Mutating a minibinder against a Streptomyces histidine kinase-like ATPase domain

The starting design is a 77-residue binder with three helices, and it has no reliably predicted position on its target, a histidine kinase-like ATPase domain-containing protein from Streptomyces. Every structure and effect on binding described here is computed, not measured.

Target: MAEASMRHEFQVASRVESVPRSRHETAKVLCDWGLAGDVVDTACLIVTELVANVVRHAAVLSPTAGVCLTADADALTLTVSDTHPFKPRALPTAHDHGGRGLRIVSALVAEVRGSHDVVPDGASGGKRIVVRLPLAPLPV

Starting design: MVTEEERREVRREFNEVKEAAKRNLEETREIQGEEYSTEELINMLMEAWFDYQGMPPEEREKYEDLMYEFFKELLSE

Backbone model:
């Protein structure tokens, strides 16, 4: 009952060296939470790709990338965020679906029947990419 | 090409965010070190502007020289 929800947050500098560090910290945290190895591997690949996306496309104006990991009995949720100052209060750019490196993330998410979304981070500017990976047994 | 009215509108939008952009850029340089040439920075800032504005590629070409000018001004302050 009490451990139905787990949460861990960390920030990394928007530098190439932070990519493997984010993967390592994610793996450590999720393993400590007791998640299955294939879930941990998938989550690490997704975090790797999402943090690399911030470094590649946002680093100049987003000094850090934030990573938030939450898990309950049903799902693991990964959130990667930036603090980019452009368009923090604009309507979400609903037609910005193209290749921002999310193609790999979409494929990984689809493989486990998860979901992902891009959400403006209204209060602090920037945006969040939210990925949900199911943890419950899947009826085939 | 960009008209004077379009230039003024983009300048207004730019001015709304330019101080936050300068602050974040300064913080980024402190964290990452100063590894980019001025030209590299301008190109990265222009790419960020167009991406976060959601501008289609064909419209970006219209504004490239203007945004280059604005970011060059920002960096030479």
């Amino acid at each position: 009952m009490a451990e139905a929800s787990m949460r861990h947050e960390f920030q990394v500098a928007s530098r190439v060296e932070s990519v493997p560090r984010s993967r390592h910290e994610t793996a450590k945290v999720l393993c400590d939470w007791g998640l299955a190895g294939d879930v941990v591997d998938t989550a690490c690949l997704i975090v790797t790709e999402l943090v690399a996306n911030v470094v590649r496309h946002a680093a100049v104006l987003s000094p850090t990338a934030g990573v938030c990991l939450t898990a309950d009995a049903d799902a693991l949720t990964l959130t990667v965020s930036d603090t980019h100052p452009f368009k923090p209060r604009a309507l979400p750019t609903a037609h910005d679906h193209g290749g921002r490196g999310l193609r790999i993330v979409s494929a990984l998410v689809a493989e486990v029947r998860g979901s992902h979304d891009v959400v403006p981070d209204g209060a602090s500017g920037g945006k969040r990419i939210v990925v949900r990976l199911p943890l419950a047994p899947l009826p085939v | 090409m960009v008209t004077e009215e379009e230039r003024r509108e983009v300048r207004r939008e730019f001015n709304e965010v330019k101080e936050a952009a300068k602050r974040n850029l300064e913080e980024t340089r402190e964290i990452q070190g100063e590894e980019y040439s001025t030209e590299e920075l301008i190109n990265m800032l222009m790419e960020a502007w167009f991406d976060y504005q959601g501008m289609p590629p064909e419209e970006r070409e219209k504004y490239e020289d203007l945004m280059y000018e604005f970011f060059k001004e920002l960096l030479s302050e």

Each design is compared with the baseline, the best design up to that point. Mutations are always in the binder.

Q: Neither A21 nor N24, both in helix 1, has a dependable target contact. What does A21G+N24H do?

A: It is predicted to be deleterious and is dropped. The binder remains unplaced, so contacts offer no explanation, though glycine generally weakens helices.

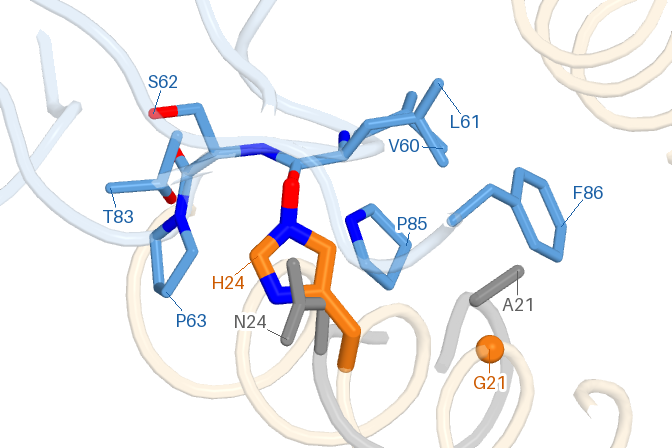
N24H and A21G near target L61, P63 and P85, with old side chains gray, new ones orange and target residues blue. Only one of the repeated predictions is pictured each time, with dashes for its possible hydrogen bonds; the description keeps to bonds found in a majority of the models.

Q: How does N24D+F71W fare, adding a charge to helix 1 and a larger ring to helix 3 of the unplaced binder?

A: The pair is predicted to destabilize the complex, and the baseline stands. No trustworthy pose emerges to show why.

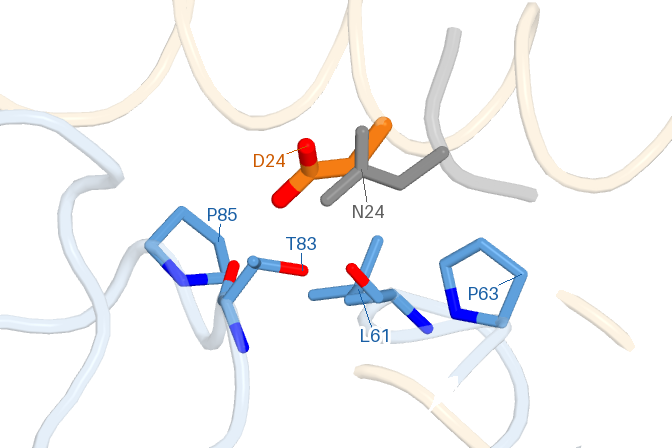
N24D with target L61, P63, T83 and P85.

Q: What about A21Y+L45Q, which enlarges a helix 1 residue and makes a helix 2 residue polar, neither having known partners?

A: This is also predicted to be deleterious and is set aside. The placement stays uncertain, as does the cause.

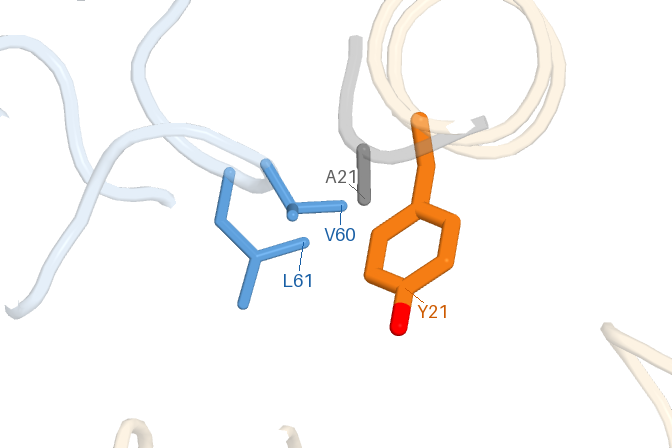
A21Y near target V60 and L61, with the old binder laid onto the new pose.

Q: M44 and Q53, in helix 2, likewise lack defined contacts. What follows from M44L+Q53K?

A: The change is predicted to be about neutral. The binder still finds no clear position, and the starting design remains the baseline.

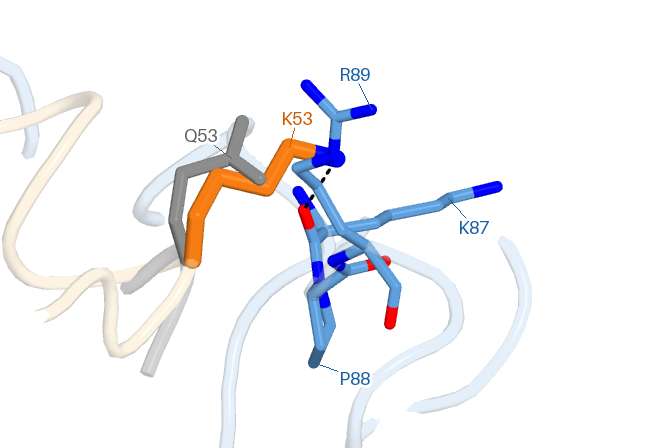
Q53K with target K87, P88 and R89.

Q: E27 in helix 1 and A48 in helix 2 have no established partners. What does E27L+A48S do?

A: It is predicted to stabilize the complex and becomes the baseline, now with a credible pose. L27 rests against target P63, while S48 hydrogen-bonds to target H84 and touches F86. Leucine probably suits the nonpolar proline ring, and serine adds a hydroxyl with little bulk, but their contributions cannot be separated.

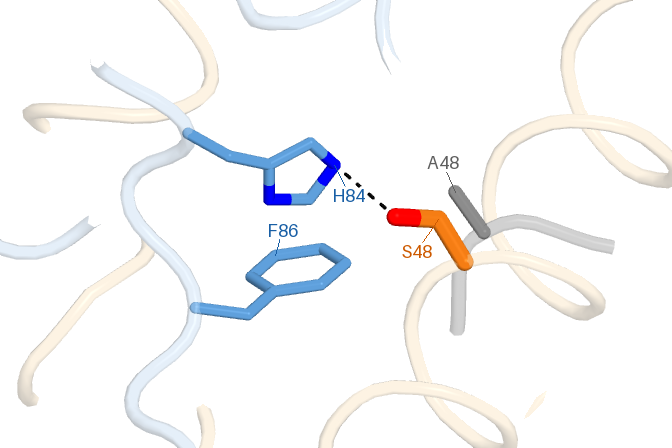
A48S with target H84 and F86.

Q: Binder A21 grazes target L61, P85 and F86. Y52, in helix 2, hydrogen-bonds to target D82, K127 and the R89 backbone, and lies against H84, F86 and P88. How does A21W+Y52E fare?

A: It is predicted to be deleterious and is discarded. The pose becomes unreliable again. Tryptophan may crowd the interface, while glutamate gives up a well-connected ring and could repel target D82.

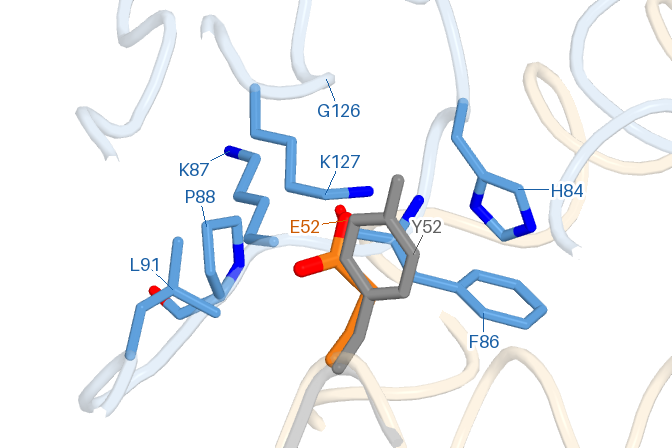
Y52E near target H84, F86, P88 and K127, with the variant laid onto the earlier design's pose.

Q: In helix 2, L45 touches target L61, and M46 has no lasting target contact. What comes of L45F+M46I?

A: The pair is predicted to destabilize the complex, so the baseline stays. The binder loses its defined position. A rigid ring may fit poorly against target L61, or the branched isoleucine may disturb the helix.

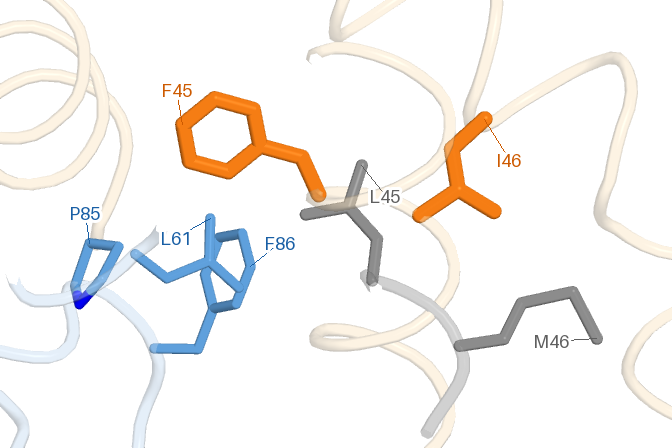
L45F and M46I with target L61, P85 and F86.

Q: Binder Q32, in helix 1, hydrogen-bonds to the backbone of target S14, and L45 still meets target L61. What does Q32F+L45M do?

A: It is predicted to be beneficial and is carried forward. F32 lies against target R15, and M45 keeps the L61 contact. Binder I31 gains target A13 and binder E35 forms a salt bridge with R15, although a couple of contacts elsewhere lapse. The ring may help seat this end of helix 1, while flexible methionine may adapt to L61 more easily than phenylalanine.

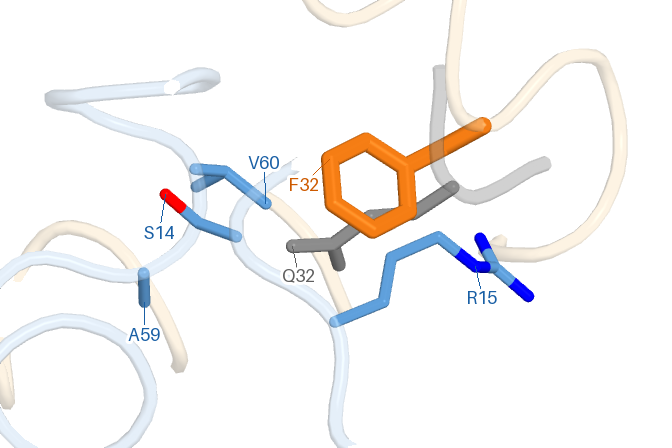
Q32F with target S14, R15, A59 and V60.

Q: Along helix 1, E13 forms a salt bridge with target R89, and E35 with target R15. What happens with E13H+E35H?

A: The design is predicted to be deleterious and is not kept. H13 touches target F86, H35 has no persistent partner, and both bridges disappear. Mostly uncharged histidine is probably a poor substitute for glutamate opposite arginine.

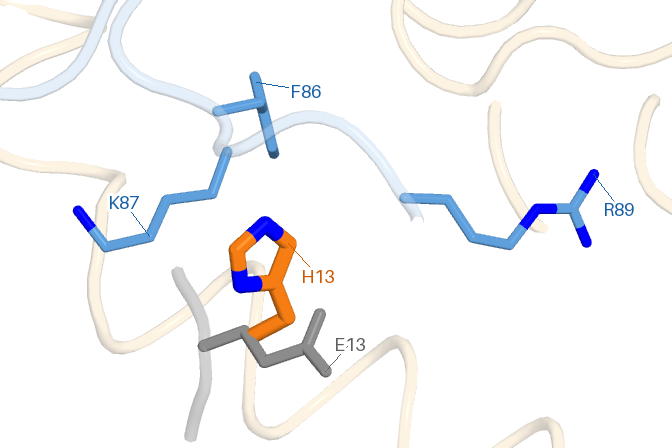
E13H with target F86, K87 and R89.

Q: With E13 paired to target R89 and F32 against target R15, how does E13G+F32Y fare?

A: It is predicted to be strongly deleterious, and the baseline holds. No dependable pose survives. Glycine removes the salt bridge and may loosen the helix, and tyrosine's hydroxyl may be hard to accommodate; either could be responsible.

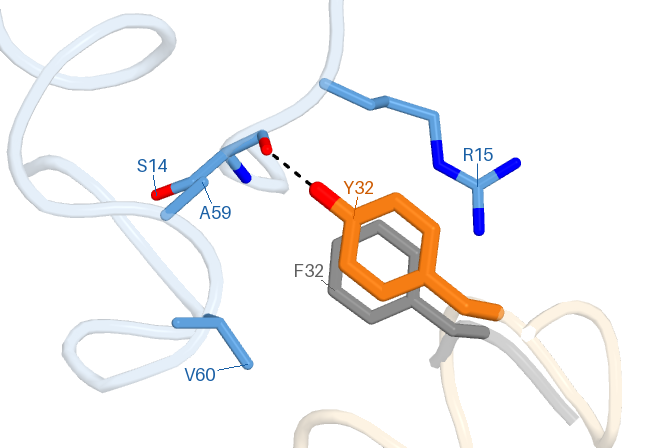
F32Y with target S14, R15, A59 and V60.

Q: In helix 1, F14 touches target F86, and I31 sits against target A13, R15 and P63. What does F14L+I31M do?

A: It is predicted to destabilize the complex greatly and is dropped. Yet L14 still reaches F86, and M31 keeps A13 and P63, with a backbone hydrogen bond to R15 in place of the packing. These modest differences do not explain so large a loss.

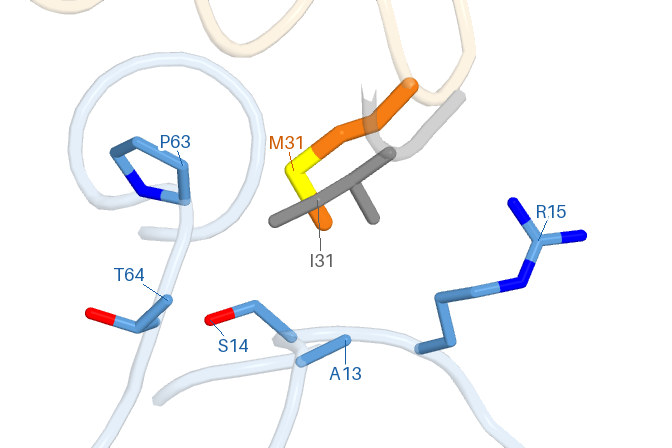
I31M with target A13, R15 and P63.

Q: Binder V17 rests on target P85 and F86. N24 hydrogen-bonds to the backbone of target L61 and T83 and touches P63. What about V17A+N24S?

A: The pair is predicted to be deleterious, leaving the baseline unchanged. A17 keeps both partners, but S24 holds only L61, and binder E35 loses its salt bridge. Serine is probably too short to link two target loops as asparagine's amide does.

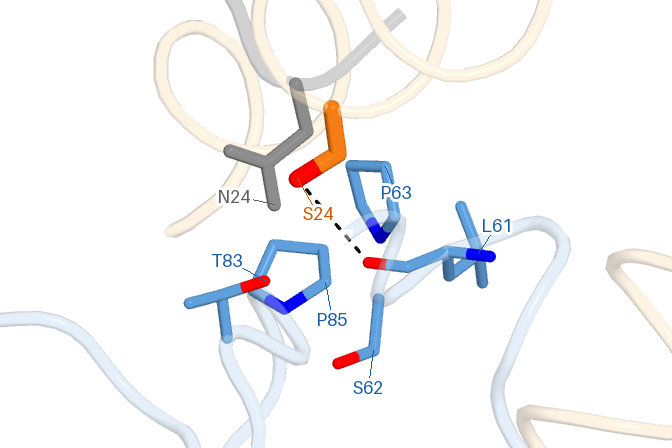
N24S with target L61, P63 and T83.

Q: Binder A20 just brushes target P85, W49 lies against target F86, and Q53 touches and hydrogen-bonds to target R89. What does A20K+W49Y+Q53V do?

A: It is predicted to be beneficial and becomes the baseline. K20 runs along target P85 and hydrogen-bonds to the backbone of T83 and S124. Y49 retains F86, while V53 only skims the loop around R89. Lysine's reach plausibly helps, but no mutation is tested alone.

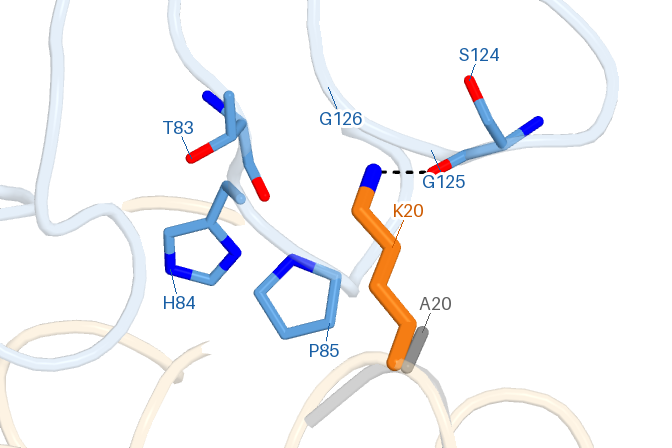
A20K with target T83, P85 and S124.

Q: In helix 1, V17 contacts target P85 and F86, while E34 has no regular partner. How does V17N+E34K fare?

A: It is predicted to stabilize the complex and is adopted. N17 touches the same residues, and K34 stays free. Binder F32 spreads onto target A59, V60 and P63, while some hydrogen bonds disappear, including that of binder K20 to target S124. The mutated residues' contacts do not explain the gain; a small shift in seating might.

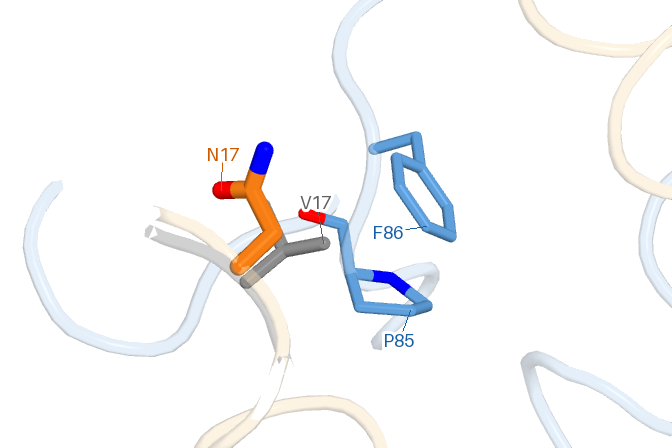
V17N with target P85 and F86.

Q: In helix 2, M44 rests against target V60, and E47 makes no sustained contact. What comes of M44R+E47K?

A: The pair is predicted to be beneficial and is carried forward. R44 keeps V60, and K47 hydrogen-bonds to the backbone of target R56. Binder L41, V53 and P57 gain target V60, R89 and H97, respectively. Arginine's nonpolar stem can apparently stand in for methionine, and lysine can donate a hydrogen bond to a backbone carbonyl, which glutamate normally cannot.

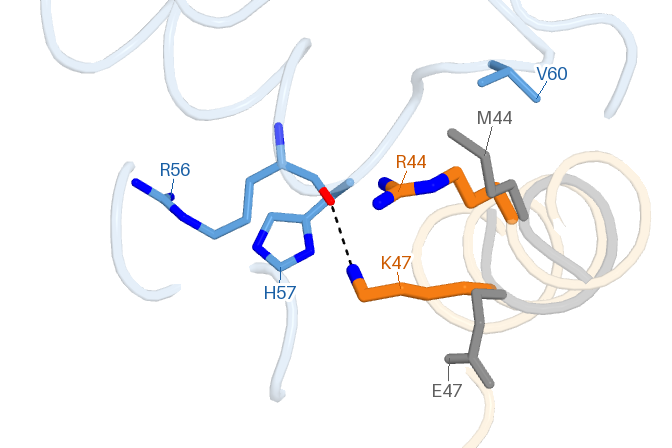
M44R and E47K with target R56, H57 and V60.

Q: Binder N17 touches target P85 and F86, and P57, in helix 3, touches target H97. What does N17W+P57K do?

A: It is predicted to destabilize the complex, so the baseline stays. W17 finds no new partner, K57 leaves H97, and binder V53 no longer lies against target R89. Proline may hold the start of helix 3 in a useful shape, though tryptophan's bulk could also matter.

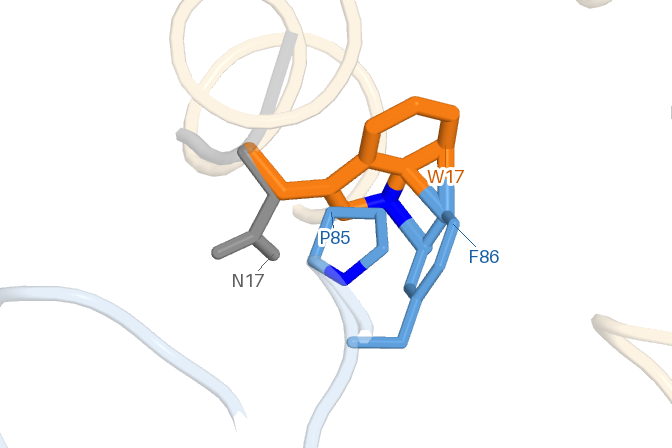
N17W with target P85 and F86.

The best design overall carries E27L+A48S, Q32F+L45M, A20K+W49Y+Q53V, V17N+E34K and M44R+E47K. It is predicted to bind far better than the start, with a confidently modelled interface.

Final design: MVTEEERREVRREFNENKEKAKRNLELTREIFGKEYSTEELINRMMKSYFDYVGMPPEEREKYEDLMYEFFKELLSE

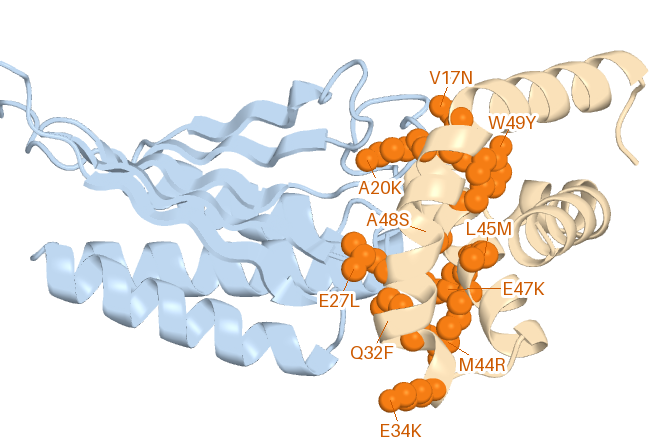
The final complex, with the target pale blue, the binder pale orange and side chains that differ from the start as orange spheres.

The predictions favor a binder that covers two largely nonpolar target loops with helices 1 and 2. At target V60, L61 and P63, that means hydrophobic binder residues L27, I31, F32, L41 and M45, helped by F71 from helix 3. At target P85 and F86, it means a small A21, the long stem of K20 and the rings of Y49 and Y52.

They also favor well-placed polar groups on the binder: an amide at 24 to link the backbone of target L61 and T83, a small hydroxyl at 48 for target H84, tyrosine at 52 for target D82, and lysine at 47 for the backbone of target R56. Glutamates at 13 and 35 meet target R89 and R15.

Since mutations come in groups, the warnings are tentative. The predictions disfavor removing those glutamates, replacing N24 or Y52, placing large rings at 17, 21 or 45, and losing P57. Even the conservative-looking F14L+I31M carries a large predicted cost.